# Design review: a minibinder for a Helicobacter pylori Knr4/Smi1-like protein

The target was a Knr4/Smi1-like domain-containing protein from Helicobacter pylori, and the sequence used may represent one domain of it. The binding site spanned helices, strands and loops, and presented many aromatic side chains along with two lysines.

Target sequence: METIPTNSELNWEFVEPLNEKALSGLEDQLKMGLSDAFKDFIKRSNYGFSQWRSFMVGNKSYTFKHVLNFNLEGKGLFIDFMKSLKEWLKPEEIIFANDGYGGYYLLNTASGVALFLDTDDGSKHALLHLKMFLKKLESRG

Starting minibinder, 92 residues: MIEKHKKFGDKMFKKGGKYSEKDQKEFLKQLKELLKLVKELDKKGEFTEEILKELLEIDKEYVDLIVTKMDKKPRKENYKVNREIDAILKKN

Backbone model:
């Protein structure tokens, strides 16, 4: 039985464990540096379902559905999403999650800012610096 | 019933490359049939924890296929149906 949650952490469902080889090779695969915060996040949440976690940034509500799969093989691979949505991405942007309805969560790896891409109109909305974004996403308070 | 939707998802996952126009139409048809199943379960009050878990896993796979295998316009059509499915799943 669980005891005291340290930060009211989000309970990720259906996590596909991230292979250590996939994680250690990720920066080479992307040809970019990634923060420890991001690497730690995908280790705990890879391919996970957030149970439609909703949160506010400013006056706008966002829904988070699935983290993409950062393994090298299997279903839901982030690289396949990157290829399919290439026309909307700057070189420094990666897709790491979706809302299930054409919204995507991006990381600008140069600035460290998380963004929301709406493929209905192509708009991008800066959310928060990644560390603060993850705290807002995973905290219930 | 639920099993057939899982088998369809697995079949479509195994197809290489982008889906043909025919496959994209068949996918949308199957997604609408899934919506019908979800509506029926809701109407009858027959959602169990196990049924919800199975449907959420199928839904996850379907979203992946919609994004990676479809053309832009069919993608939008499928998102609309999936939003209806999720609205029902959320409340159960």
């Amino acid at each position: 039985m669980e005891t005291i949650p340290t930060n009211s952490e989000l309970n990720w469902e259906f996590v596909e464990p991230l292979n250590e080889k996939a994680l250690s090779g990720l920066e080479d695969q992307l040809k970019m540096g990634l923060s420890d915060a991001f690497k730690d996040f995908i280790k705990r949440s890879n391919y996970g379902f957030s149970q439609w976690r909703s949160f506010m940034v400013g006056n706008k509500s966002y829904t988070f559905k699935h983290v993409l799969n950062f393994n090298l093989e299997g279903k839901g691979l982030f690289i396949d999403f990157m290829k399919s949505l290439k026309e909307w991405l700057k070189p420094e942007e990666i897709i790491f999650a979706n809302d299930g309805y054409g919204g995507y969560y991006l990381l600008n790896t140069a600035s460290g800012v998380a963004l929301f891409l709406d493929t209905d109109d192509g708009s991008k909305h800066a959310l928060l610096h990644l560390k603060m974004f993850l705290k807002k996403l995973e905290s219930r308070g | 019933m639920i099993e057939k939707h899982k088998k369809f998802g697995d079949k479509m996952f195994k197809k290489g490359g982008k889906y043909s126009e025919k496959d994209q139409k068949e996918f949308l048809k199957q997604l609408k049939e899934l919506l019908k199943l979800v509506k029926e379960l809701d109407k009858k009050g027959e959602f169990t924890e196990e049924i919800l878990k199975e449907l959420l896993e199928i839904d996850k796979e379907y979203v992946d296929l919609i994004v990676t295998k479809m053309d832009k316009k069919p993608r939008k059509e499928n998102y609309k149906v999936n939003r209806e499915i999720d609205a029902i799943l959320k409340k159960n």

All structures and binding effects described here were computed, and none is an experimental finding.

The binder met the target mainly through its third and fourth helices. Helix 3 ran from target F14 past Y47 to F81, helix 4 lay against target W52 and the loop around Y101, and helix 1 reached target K75. Each variant was built on and compared with the parent sequence, meaning the best design at that point.

## 1. D to A at position 10 and K to R at position 72

The predicted verdict on this pair was essentially unchanged binding. In helix 1, alanine gave up the salt bridge to target K75, while in helix 4, arginine rested against target W88, which lysine had only grazed. Either both changes mattered little or they offset each other. Neither was kept.

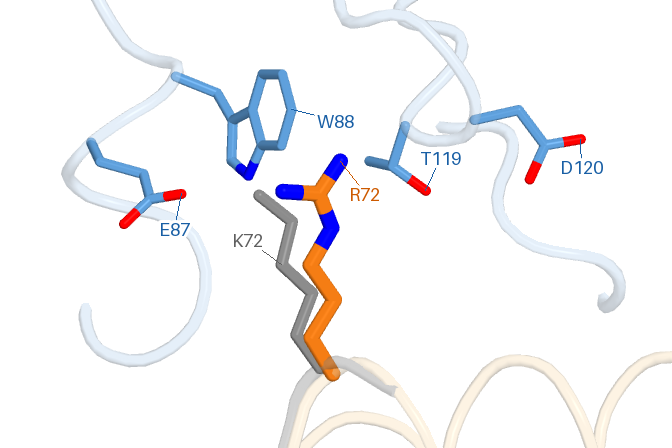
K to R at position 72, with the old side chain in gray, the new one in orange, and target E87, W88, T119 and D120 in blue. Here and below, any dashes link polar atoms that lie close in one sampled model; a bond that most other predictions lack is treated as absent in the text.

## 2. K to M at position 90

With this helix 4 mutation, the binder's modelled hold on the target loosened. Methionine lay against target W52 just as lysine had, so the contacts did not explain the loss. Lysine's positive charge may have been useful beside the aromatic ring, and the parent sequence retained it.

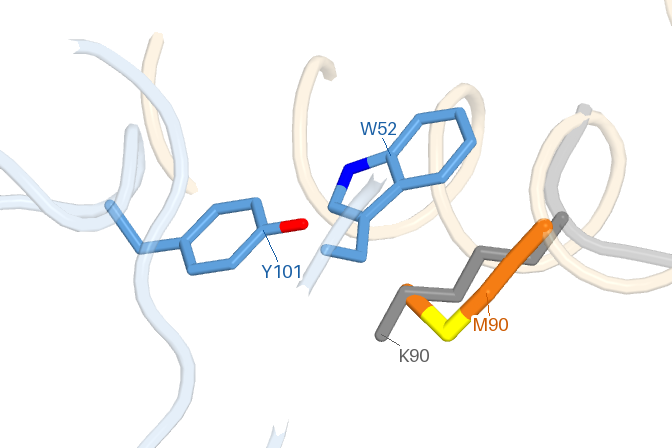
K to M at position 90, beside target W52 and Y101.

## 3. K to W at position 90

Predicted binding after this mutation was greatly reduced. Tryptophan contacted target R53 instead of W52, and the binder shifted. Binder N82 gained a hydrogen bond to the backbone of target G100, but binder L56 and D86 both lost contact with target W52. The bulky ring probably could not fit without disturbing its neighbours.

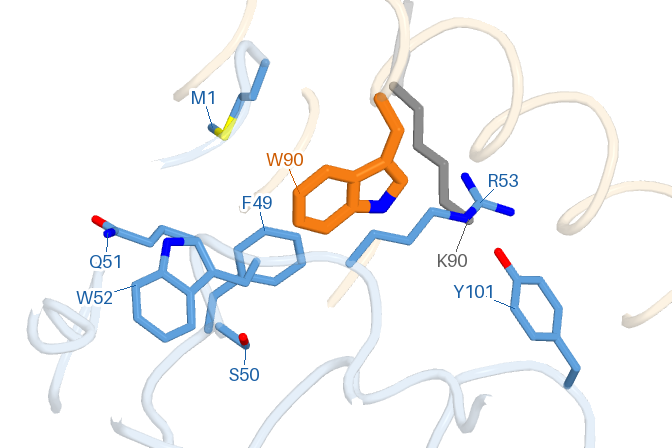
K to W at position 90, with target residues including F49, W52, R53 and Y101.

## 4. F to W at position 13 and K to F at position 72

Bearing these mutations, the binder was predicted to bind about as strongly as before. In helix 1, tryptophan kept the contact with target K75 and added G74. Phenylalanine settled against target W88 and T119, and binder R75 gained a hydrogen bond to target S84. The extra contacts brought no net benefit, and the pair was dropped.

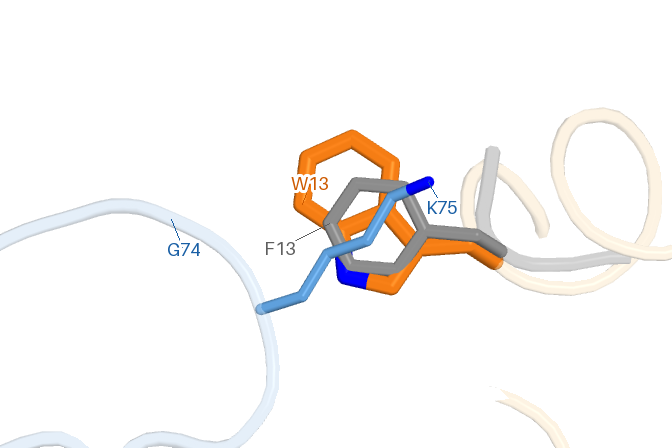
F to W at position 13, beside target G74 and K75.

## 5. V to S at position 67

The computed change in binding for this helix 3 mutation was a large increase. Valine had sat against target F81 and Y104. Serine preserved both contacts and added a hydrogen bond to target Y104, plus another from its own backbone to target S84. A small polar side chain probably suited this spot because it could pair with the tyrosine hydroxyl while letting the helix sit close. This variant became the parent sequence.

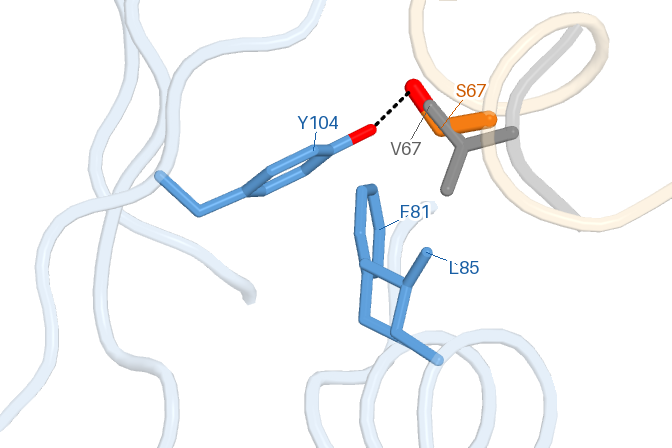
V to S at position 67, among target F81, L85 and Y104.

## 6. K to M at position 60

The verdict on this helix 3 mutation was little change in predicted binding. Lysine had hydrogen-bonded to the backbone of target F14 and Y47 while leaning on Y47 and H66. Methionine lost those bonds but touched target F14, Y47, F49 and H66. Broader nonpolar contact apparently made up for the polar bonds, and the parent sequence stood.

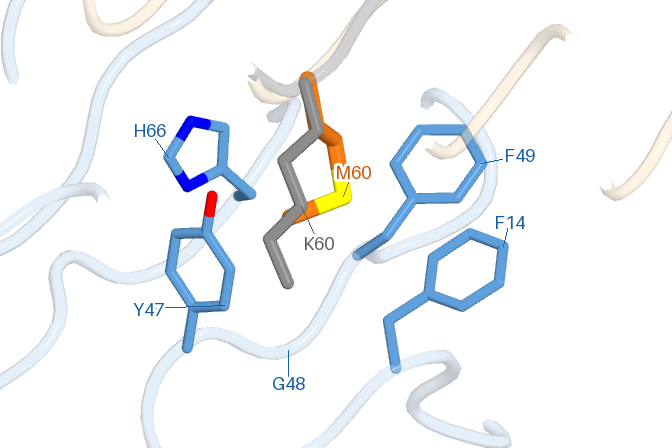
K to M at position 60, among target F14, Y47, F49 and H66.

## 7. K to G at position 60

With glycine here, the predicted hold weakened. Lysine's hydrogen bonds disappeared, leaving only faint contact with target Y47 and F49, and binder K76 lost touch with target D120. Taken with the methionine variant, this suggested that the position needed a side chain long enough to reach the aromatic cluster. Glycine may also have destabilized the helix.

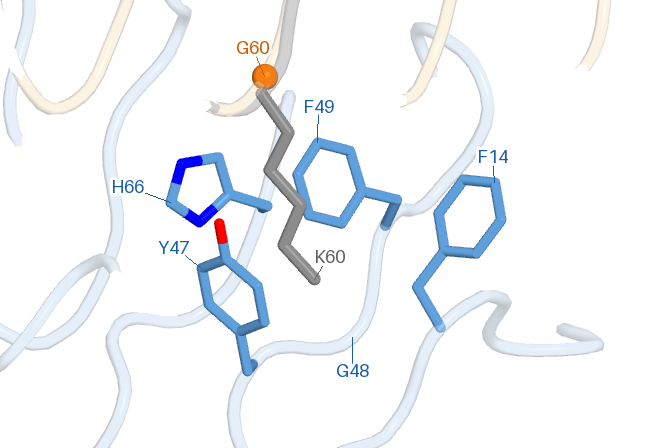
K to G at position 60, with target F14, Y47, F49 and H66.

## 8. K to V at position 53 and R to Y at position 83

Modelled binding after these mutations was about the same. Position 53 in helix 3 still met target F14, and position 83 in helix 4 still met target Y101. Neither contact seemed to require a positive charge, although the mutations were not tested separately. They were not carried forward.

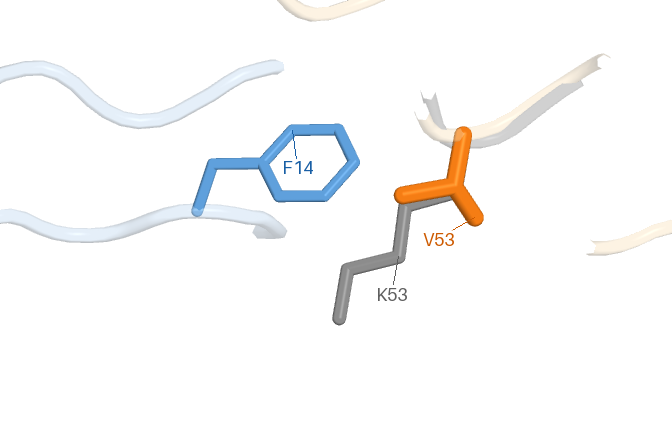
K to V at position 53, beside target F14.

## 9. L to S at position 56 and R to G at position 83

Carrying this pair, the binder was expected to bind far less strongly. Leucine in helix 3 had spanned target F14, F49 and W52, whereas serine reached only F14. Glycine kept little of arginine's contact with target Y101, and binder K76 parted from target D120. Uncovering two aromatic patches was the likely cause, but the cost could not be divided between the mutations.

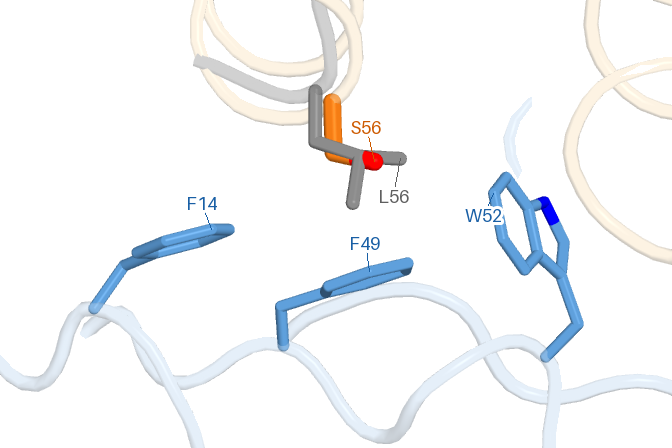
L to S at position 56, with target F14, F49 and W52.

## 10. R to E at position 75

This charge reversal in helix 4 produced no appreciable change in computed binding. Arginine had only brushed target S84, L85 and W88, and glutamate only brushed target Y104. Binder T68 gained contact with target S84, while binder K72 and K76 lost theirs with target W88 and D120, respectively. This stretch appeared peripheral, and the parent sequence stayed as it was.

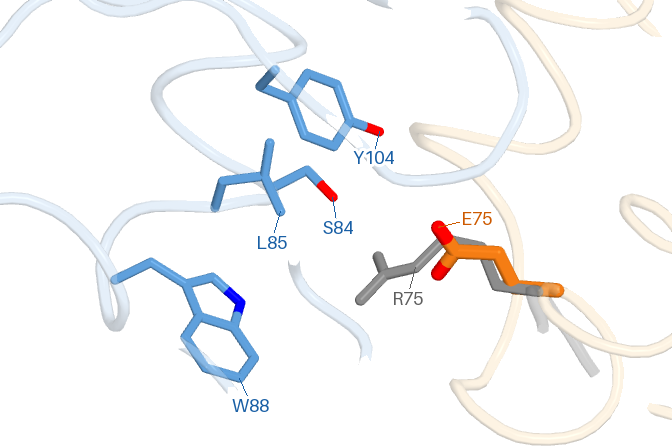
R to E at position 75, near target S84, L85, W88 and Y104.

## 11. F to A at position 13 and K to A at position 76

The predicted verdict on the two alanines was reduced binding. Position 13 lost its contact with target K75, position 76 in helix 4 lost target D120, and the binder moved. Among other rearrangements, binder D64 traded its hydrogen bond to target Y47 for bonds to N98 and Y104. The previous variant had shed the D120 contact without net cost, which hinted that the phenylalanine mattered more, but no variant isolated it.

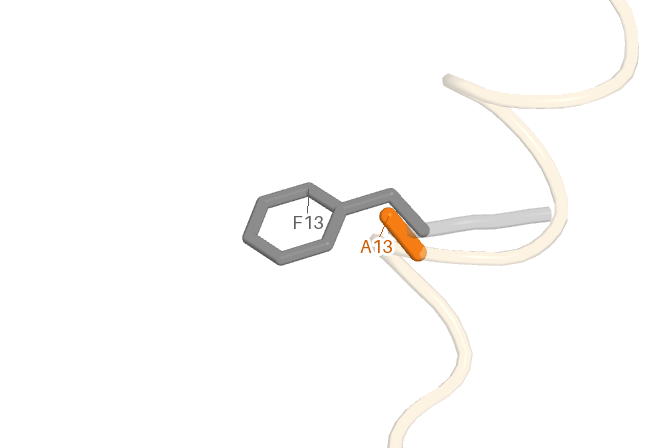
F to A at position 13, with the old binder laid onto the new pose and no target residue close enough to draw.

## 12. V to T at position 63

With threonine at this helix 3 position, the modelled grip slackened. Valine had fitted against target H66 and G100. Threonine kept G100 and hydrogen-bonded to target K65 but lost H66, and binder K72 lost contact with target W88. Since the two side chains are similar in size, the result suggested that a methyl group served better here than a hydroxyl, which is costly to remove from water.

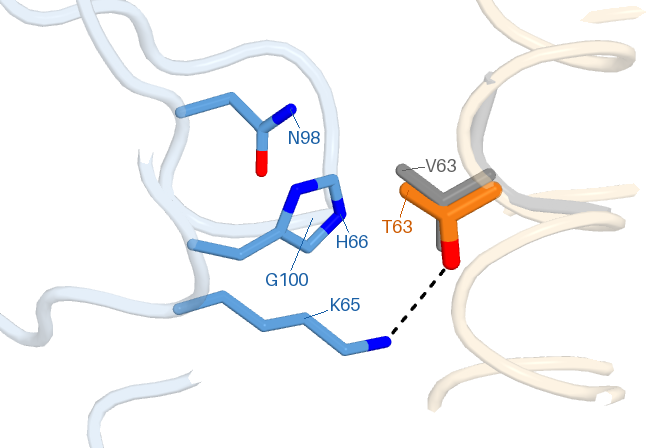
V to T at position 63, among target K65, H66, N98 and G100.

## 13. D to V at position 59

Predicted binding after this helix 3 mutation fell sharply. Aspartate had formed a salt bridge with target K65, which valine cannot do. The variant could not be placed reliably on the target, so its contacts were unknown. Loss of the charge pair was the simplest inference.

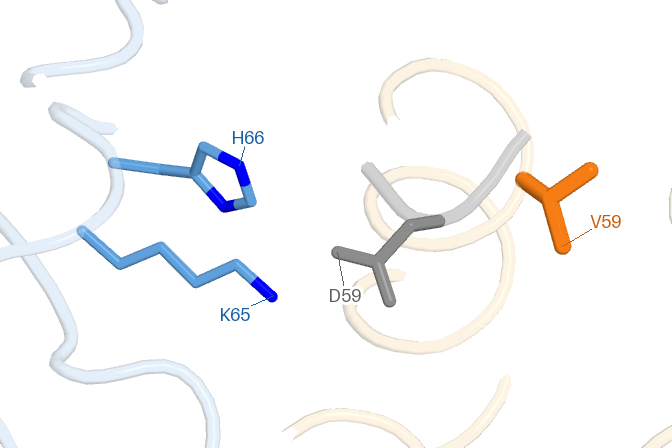
D to V at position 59, with the variant laid onto the earlier design's pose beside target K65 and H66.

## 14. L to K at position 56

Bearing lysine here, the binder had roughly unchanged predicted affinity. Lysine covered target F14, F49 and W52 as leucine had, and added a hydrogen bond to target Q51. Its long carbon chain apparently supplied the reach that serine had lacked. The parent sequence kept leucine.

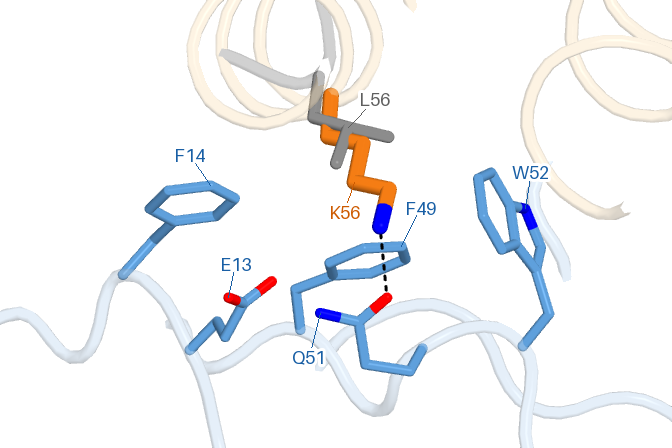
L to K at position 56, with target F14, F49, Q51 and W52.

## 15. Y to M at position 79 and D to W at position 86

The computed change for these helix 4 mutations was a large decrease in binding. Methionine lost tyrosine's hydrogen bond to target Y104 and its contact with G100. Tryptophan touched more of the target than aspartate had, but gave up the salt bridge to target K65 and hydrogen bonds to W52 and Y101. New bonds from binder R83 to target Y101 and D120 did not compensate. The lost polar contacts probably mattered, though either mutation could have been responsible.

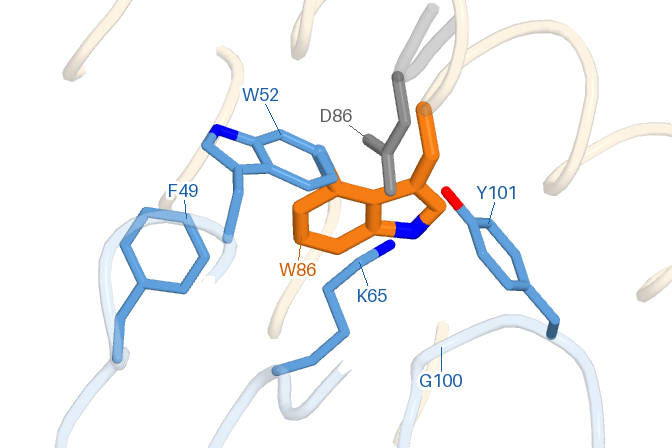
D to W at position 86, among target F49, W52, K65, G100 and Y101.

## 16. D to E at position 10 and D to L at position 86

The verdict on this pair was much weaker predicted binding. Glutamate did not maintain the salt bridge to target K75. Leucine lay against target W52, K65, G100 and Y101 but made none of aspartate's polar bonds. Variant 1 had lost the same K75 bridge without evident harm, so position 86 was the likelier cause, although it was never changed alone.

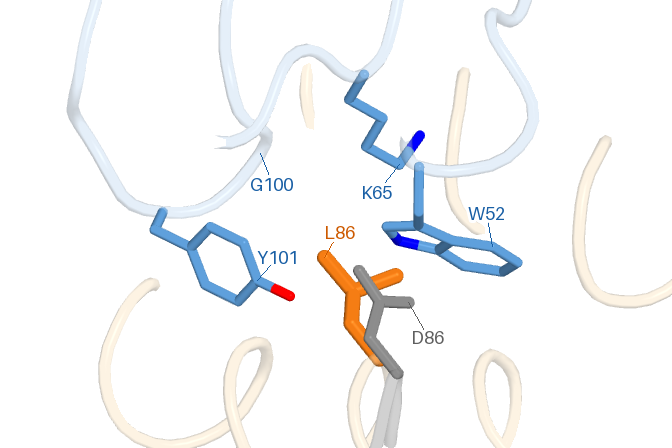
D to L at position 86, among target W52, K65, G100 and Y101.

## 17. E to K at position 57 and K to R at position 60

With these helix 3 mutations, the predicted hold tightened. Position 57 still touched target F14, and arginine reproduced lysine's hydrogen bonds to the backbone of target F14 and Y47 and its packing with Y47 and H66. Elsewhere, binder N82 gained a hydrogen bond to target K65, binder K6 came near the like-charged target K75, and the contacts with target W88 and D120 lapsed.

These contacts did not clearly explain the gain. Arginine may have bonded to the backbone with better geometry, or lysine at 57 may have suited the nearby acidic target E13. Both mutations entered the parent sequence.

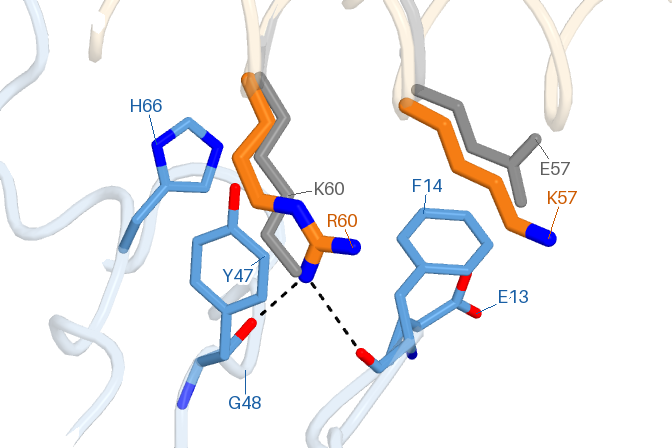
K to R at position 60 and E to K at position 57, with target E13, F14, Y47 and H66.

## 18. F to Y at position 13 and K to A at position 90

Modelled binding after these mutations was reduced. Tyrosine stayed against target K75 and added a hydrogen bond to the backbone of G76, while alanine still touched target W52. Among other changes, binder Y62 engaged target K75, binder E61 lost its salt bridge to that lysine, and binder V63 lost target G100. The decline was consistent with the earlier replacements of binder K90, but tyrosine could also have contributed. Neither mutation was kept.

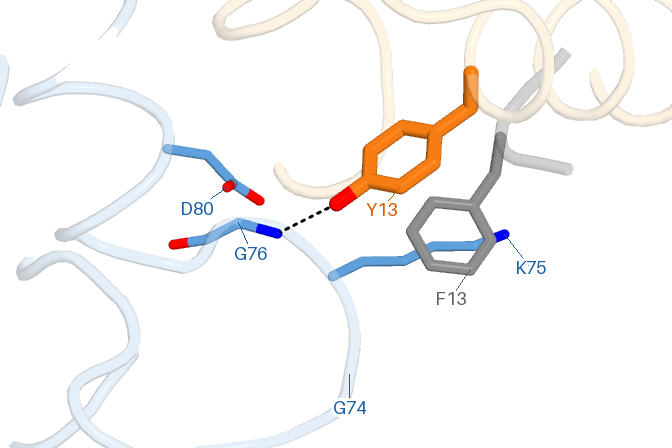
F to Y at position 13, beside target G74, K75, G76 and D80.

## The best design and what the predictions favored

Variant 17 was the best overall, with far better predicted binding than the starting design and a confidently modelled interface. It carried V to S at position 67, E to K at position 57 and K to R at position 60.

Final sequence: MIEKHKKFGDKMFKKGGKYSEKDQKEFLKQLKELLKLVKELDKKGEFTEEILKELLKIDREYVDLISTKMDKKPRKENYKVNREIDAILKKN

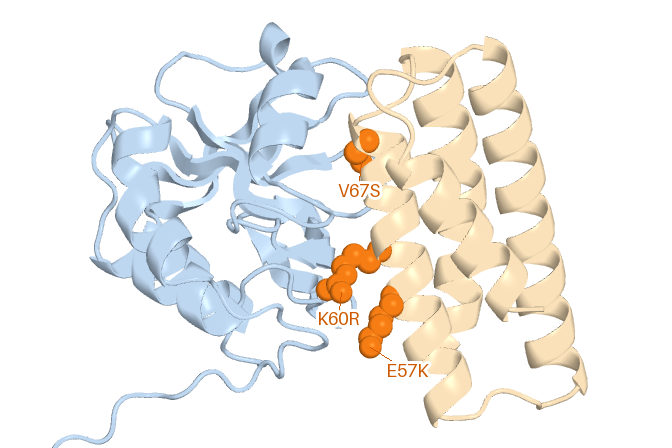
The final complex, with the target in pale blue, the binder in pale orange and the side chains that differ from the start as orange spheres.

The predictions favored an interface carried by binder helices 3 and 4, with polar groups set among the target's aromatic rings. Serine at 67, bonded to target Y104, gave the clearest gain. Aspartates at 59 and 86 paired with target K65, and tyrosine at 79 also bonded to target Y104, though the evidence for 79 and 86 came from paired mutations.

Around these, the models preferred valine at 63, lysine at 90, and side chains long enough to cover the aromatic surface at 56 and 60, with arginine at 60 and lysine at 57 the best combination tried. Positions 53, 72 and 75 appeared tolerant. The changes to avoid were nonpolar replacements for the two aspartates, very short side chains at 56 or 60, threonine at 63 and a bulky ring at 90.